# Nanobody replacements against a terminase small subunit

The target is the terminase small subunit from an Alphaproteobacteria bacterium.

Target sequence: MTDAAKNNQEIDQELDALATIIKRAERDLADDKMLTIGGLPERTQAVCAKVAEMPVEDGRQYTARLNALISELDTLGKNIASQQQDLLERLTKMDDENPAQNEPEQNGPGQT

Starting nanobody, numbered sequentially like the target: EVQLVESGGGLVQAGGSLRLSCVASGIGANLNFAAWYRQPPGNERDWVATIMGSFIFYADSVKGRFTVSRDNAKNTLYLQMNSLEPEDTATYYCWDWGNPIWGQGTLVTVSS

All structures and outcomes here come from computation, and none was measured in the laboratory.

## Arginine in place of Met52

The starting nanobody is the first baseline for comparison. Its Met52, in the CDR2 loop, rests against the target's Cys48 and Ile70. What happens with arginine here?

Result: The candidate comes out far behind in the prediction, with no reliable binding arrangement. A likely reason is that arginine brings a charge to a greasy patch suited to methionine.

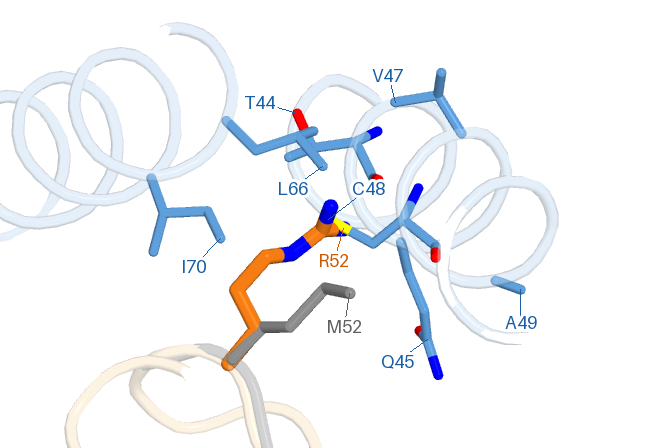
Arginine in place of Met52 (old side chain gray, new orange, target blue), overlaid on the baseline near target Cys48 and Ile70. In every panel, a dashed line is a polar contact in that particular model; a bond that most other predictions lack is treated as absent in the text.

## Lysine in place of Asn32, methionine in place of Phe55

The binder's Asn32, in CDR1, only grazes target Asn67, while Phe55, in CDR2, lies against target Pro41 and Leu73. How does replacing both turn out?

Result: This candidate is much less likely to bind, by the model, and its placement is uncertain. The added charge or the lost ring could be responsible, but their effects cannot be separated.

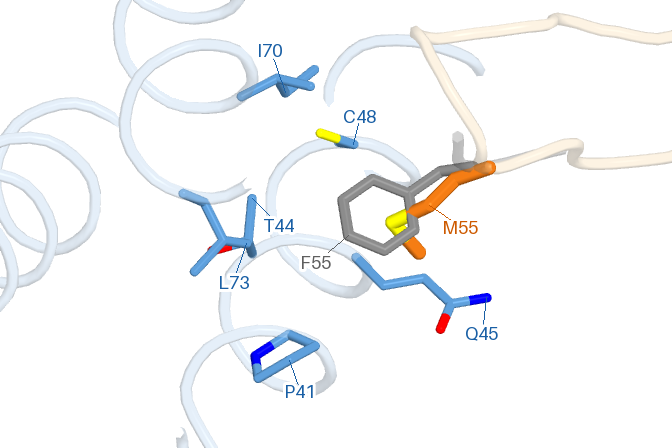
Methionine in place of Phe55, overlaid on the baseline near target Pro41 and Leu73.

## Isoleucine in place of Phe55

What does isoleucine do where the binder's phenylalanine meets target Pro41 and Leu73?

Result: The replacement is predicted to be harmful, and the model finds no dependable complex. Isoleucine is also hydrophobic, but its shorter, branched shape may not cover the same surface as a flat ring.

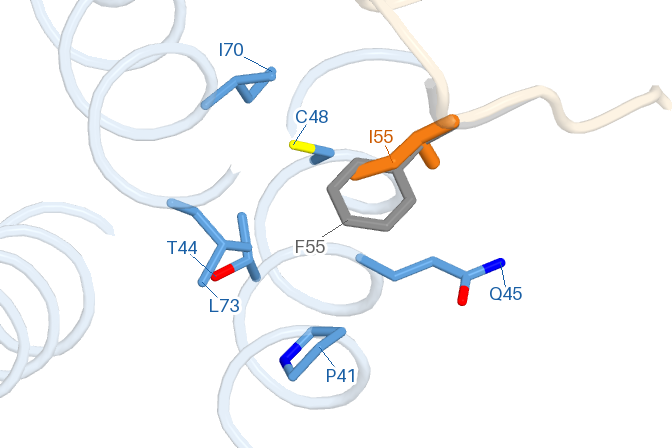
Isoleucine in place of Phe55, overlaid on the baseline near target Pro41 and Leu73.

## Tyrosine in place of Phe55

Tyrosine adds a hydroxyl to the binder ring that touches target Pro41 and Leu73. How does it compare?

Result: It scores below the baseline. The ring now meets target Thr44, Gln45 and Ile70 instead. Binder Phe33 gains contact with target Asn67, and binder Trp47 with target Glu53, without making up the difference. The polar hydroxyl may fit poorly in the original nonpolar site.

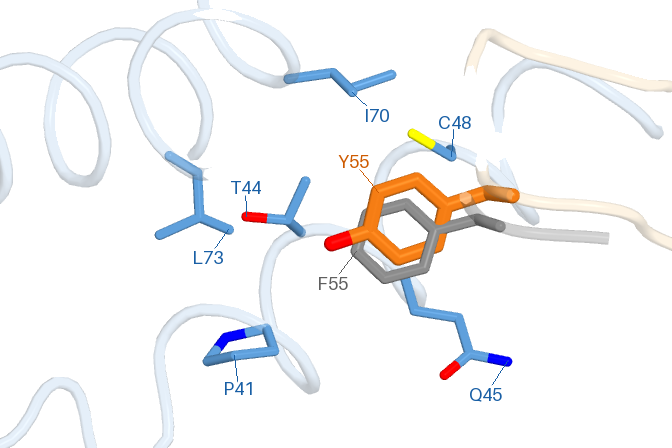
Tyrosine in place of Phe55, with target Pro41, Thr44, Gln45, Ile70 and Leu73.

## Leucine in place of Phe33

In CDR1, the binder's Phe33 sits against target Leu66 and Ile70. What is the effect of leucine?

Result: The candidate comes out far ahead in the prediction and becomes the baseline. Leu33 keeps those partners and adds target Cys48. Binder Met52 now reaches target Gln45, and binder Trp97 forms a hydrogen bond to the backbone of Cys48. The smaller hydrophobic side chain probably lets its neighbors settle closer to the target's helices.

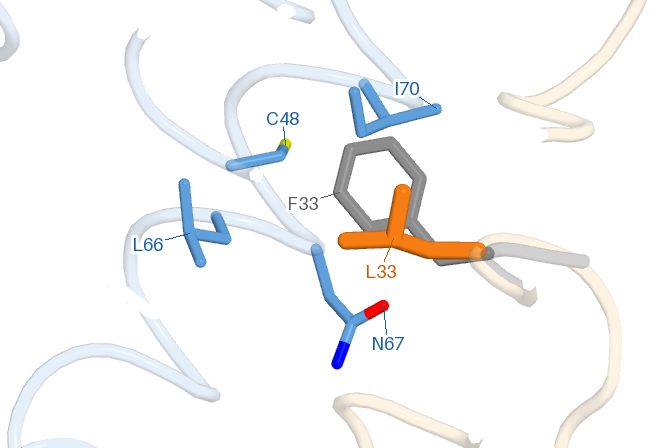
Leucine in place of Phe33, with the old binder overlaid, beside target Cys48, Leu66 and Ile70.

## Aspartate in place of Gly98

The binder's Gly98, in CDR3, just brushes target Thr63. How does an acidic side chain fare here?

Result: The candidate is less likely to bind, by the model. Asp98 makes a hydrogen bond to target Asn67, but binder Trp97 loses its hydrogen bonds with target Cys48 and Thr63, and binder Pro100 leaves target Val56. Glycine may allow a loop shape that is worth more than the new bond.

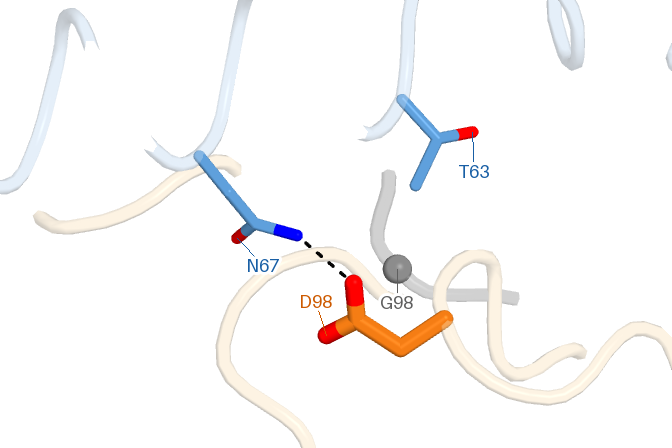
Aspartate in place of Gly98, with target Thr63 and Asn67.

## Leucine in place of Thr50

Thr50, in the binder's CDR2, touches target Gln45. What follows from a larger, nonpolar residue?

Result: The prediction puts this candidate behind the baseline. The nanobody shifts, and Leu50 contacts target Cys48. Binder Leu33 trades Cys48 for target Thr63, while binder Met52 loses target Pro41 and Thr44. Binder Tyr37 gains a hydrogen bond to the backbone of target Ala52, and binder Trp47 meets target Ala49. The extra bulk seems to displace a better-fitting arrangement.

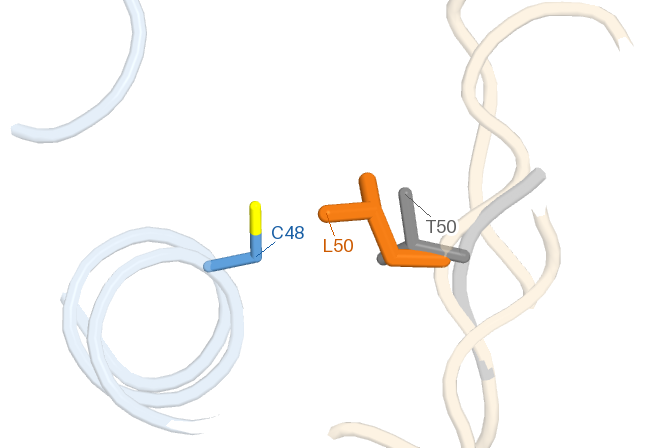
Leucine in place of Thr50, with the old binder overlaid, beside target Cys48.

## Leucine in place of Gly98

What if the binder's glycine, in faint contact with target Thr63, becomes hydrophobic leucine?

Result: The candidate scores far below the baseline and cannot be placed with confidence. Since aspartate also does poorly, this position probably needs glycine's small size or backbone freedom.

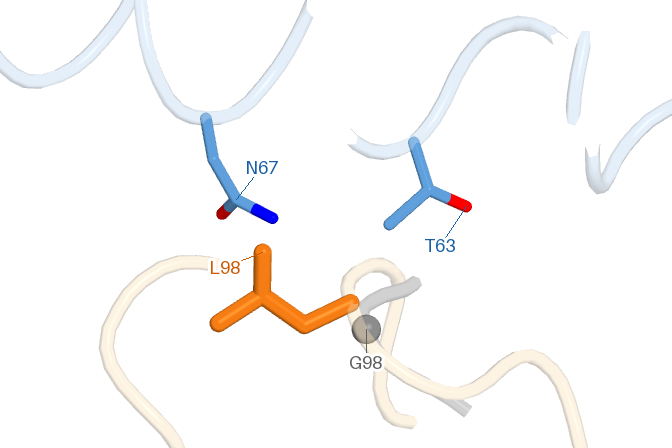
Leucine in place of Gly98, overlaid on the baseline near target Thr63 and Asn67.

## Isoleucine in place of Pro100

The binder's Pro100, in CDR3, leans on target Val56. How does isoleucine perform in that spot?

Result: This replacement is predicted to be very harmful, leaving no trustworthy arrangement. Both residues can make nonpolar contacts, so the loss may lie in proline's ring, which restrains the loop backbone.

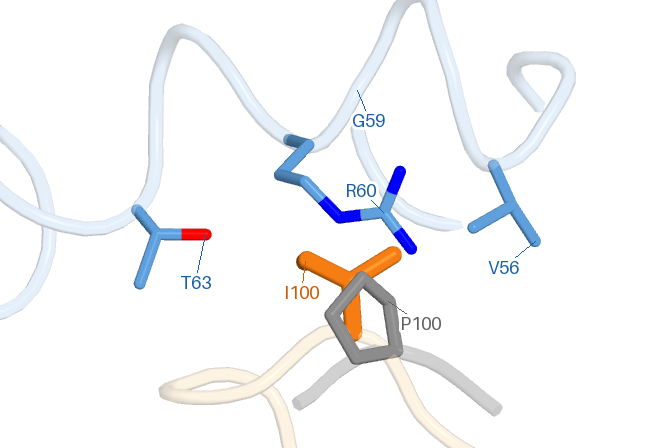
Isoleucine in place of Pro100, overlaid on the baseline near target Val56, Arg60 and Thr63.

## Proline in place of Gly53

Gly53, in the binder's CDR2, makes only slight contact with target Ile70 and Asp74. What does proline do here?

Result: Binding becomes much less likely, by the model, and the nanobody's position is unresolved. Proline adds bulk and restricts backbone angles, either of which could upset this part of the loop.

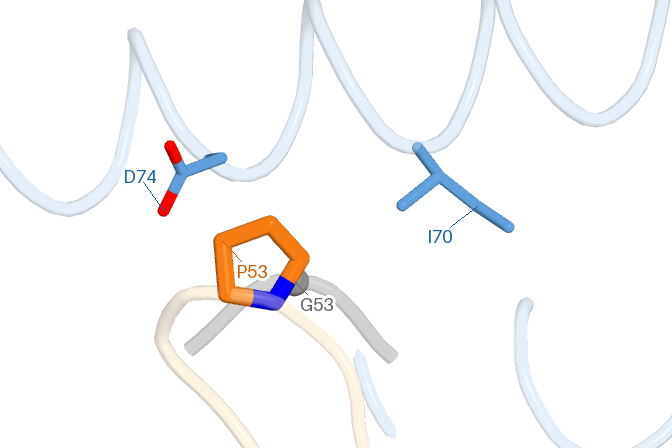
Proline in place of Gly53, with target Ile70 and Asp74.

## Arginine in place of Ser54

The binder's Ser54, in CDR2, forms hydrogen bonds to target Asp74 through its backbone and side chain. How does positively charged arginine compare?

Result: It falls far behind in the prediction. The nanobody moves, leaving Arg54 away from Asp74 and only skimming target Ala52. Binder Leu33, Thr50 and Met52 lose target Cys48, Gln45 and Pro41, respectively. The bulky charged tip may be hard to accommodate, perhaps because the target's own Lys78 is nearby.

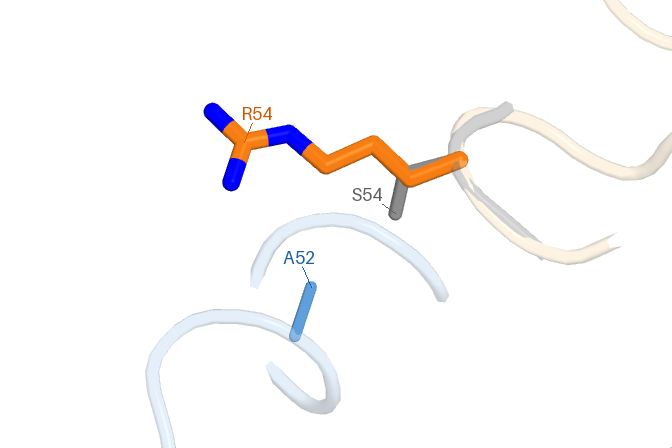
Arginine in place of Ser54, with the old binder overlaid, beside target Ala52.

## Tyrosine in place of Gly53

What happens when an aromatic ring is added where the binder's glycine grazes target Ile70 and Asp74?

Result: The candidate scores far below the baseline, with no convincing complex. Together with the proline result, this suggests that the loop needs glycine's compactness or flexibility here.

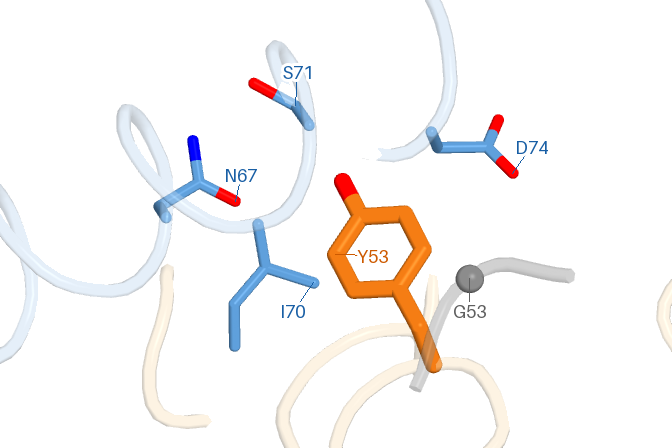
Tyrosine in place of Gly53, with target Asn67, Ile70, Ser71 and Asp74.

## Histidine in place of Ser54

Histidine, like the binder's serine that bonds to target Asp74, can donate a hydrogen bond. How does it fare?

Result: The replacement is predicted to be strongly harmful, and no reliable placement emerges. Its rigid polar ring may sit badly against this helix, though there are no dependable contacts to confirm that.

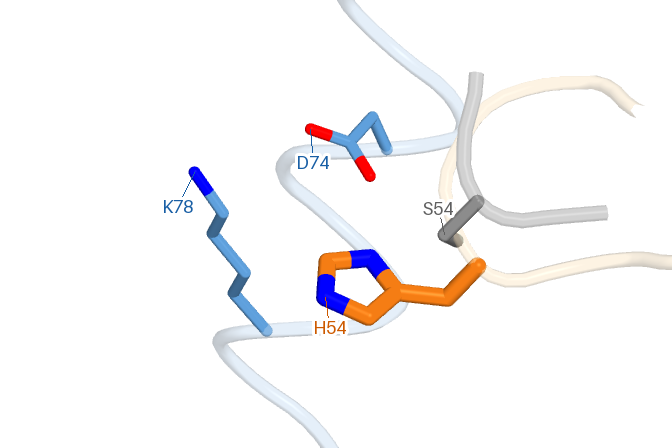
Histidine in place of Ser54, with target Asp74 and Lys78.

## Valine in place of Phe57

In the baseline, the binder's Phe57, in CDR2, covers target Pro41, Glu42 and Gln45. What comes of a smaller side chain?

Result: Valine is predicted to be helpful, and it joins Leu33 in the baseline. It keeps the same target partners. Binder Thr50 switches from simple contact with target Gln45 to a hydrogen bond, and binder Phe55 reaches target Ile37. Removing the ring apparently gives these neighbors room to fit better.

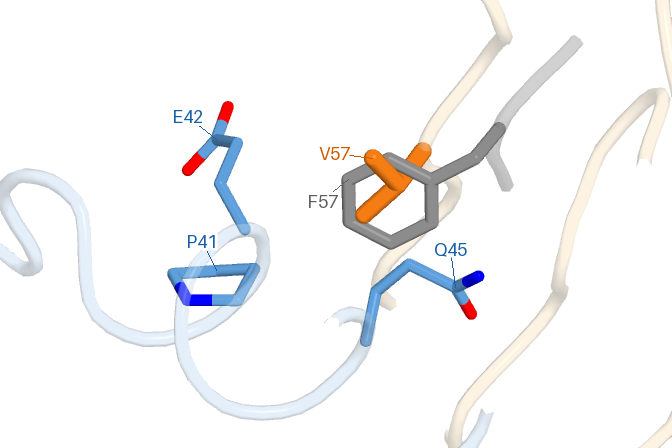
Valine in place of Phe57, with target Pro41, Glu42 and Gln45.

## Arginine in place of Met52, aspartate in place of Gly98

The binder's Met52 now touches target Pro41, Thr44, Gln45 and Ile70, and Gly98 lightly meets target Thr63. How do these replacements behave together on the current baseline?

Result: The pair comes out far behind in the prediction. The nanobody shifts, both new residues form hydrogen bonds to target Asn67, and Arg52 lies against target Ile70 and Ser71. Binder Leu33 exchanges target Cys48 and Leu66 for Asn67, binder Phe55 gains Ile70, and binder Ser54 loses its backbone bond to target Asp74. The new polar contacts seem a poor trade for the hydrophobic fit, consistent with each replacement's earlier result.

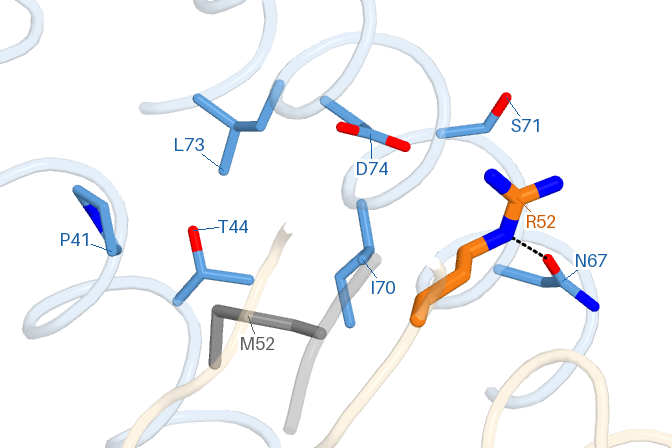
Arginine in place of Met52, with target Pro41, Thr44, Asn67, Ile70 and Ser71.

## Methionine in place of Ser54, lysine in place of Ile56

Both positions are in the binder's CDR2. Ser54 bonds to target Asp74 through backbone and side chain, while Ile56 has no lasting target contact. What does this pair do?

Result: The candidate scores above the baseline, and both replacements are kept. Met54 gives up the side-chain hydrogen bond, retains the backbone bond to Asp74, and lies along target Gly77 and Lys78. Lys56 makes no persistent contact. Flexible, nonpolar methionine may fit where arginine and histidine do not, but neither replacement is tested alone, so credit belongs to the pair.

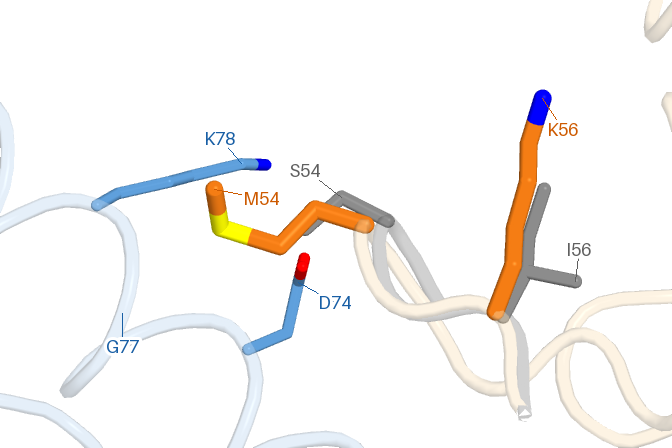
Methionine in place of Ser54 and lysine in place of Ile56, with target Asp74, Gly77 and Lys78.

## The resulting design

The best design carries Leu33, Met54, Lys56 and Val57. It comes out far ahead of the starting nanobody in the prediction, and its interface is modelled with confidence.

Final sequence: EVQLVESGGGLVQAGGSLRLSCVASGIGANLNLAAWYRQPPGNERDWVATIMGMFKVYADSVKGRFTVSRDNAKNTLYLQMNSLEPEDTATYYCWDWGNPIWGQGTLVTVSS

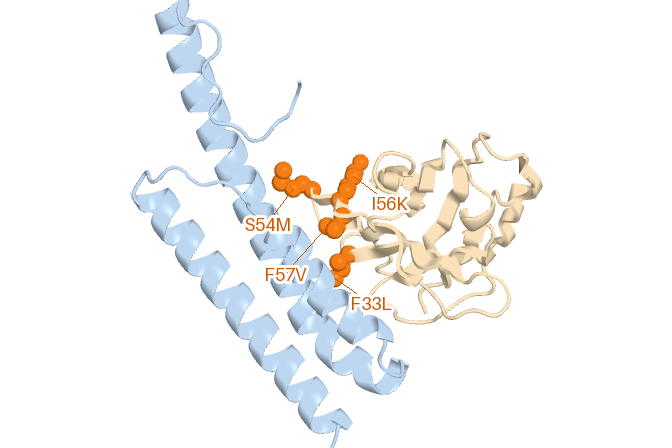
The whole final complex, with the target pale blue, the binder pale orange and the replaced side chains as orange spheres.

## What this target wants from a binder

The predictions favor well-fitted hydrophobic side chains against a mostly helical site. Binder Leu33 covers target Cys48, Leu66 and Ile70, and binder Met52 spans target Pro41, Thr44, Gln45 and Ile70. Leucine at binder position 33 and valine at 57 are preferred to phenylalanine, whereas position 55 favors phenylalanine, reaching target Ile37, Pro41, Leu73 and Gly77.

In CDR3, binder Trp95 and Pro100 rest on target Val56, and Trp97 contacts target Cys48, Val51, Ala52 and Leu66. The tryptophans are never varied, so their importance is inferred from contacts. Hydrogen bonds link binder Trp97 to target Cys48 and Thr63, binder Thr50 to target Gln45, and the backbone of binder residue 54 to target Asp74.

The predictions also favor keeping the binder's Gly53, Gly98 and Pro100, a small polar residue at 50, and methionine at 54 paired with lysine at 56. They argue against arginine at 52, arginine or histidine at 54, and new hydrogen bonds gained at the expense of the existing fit.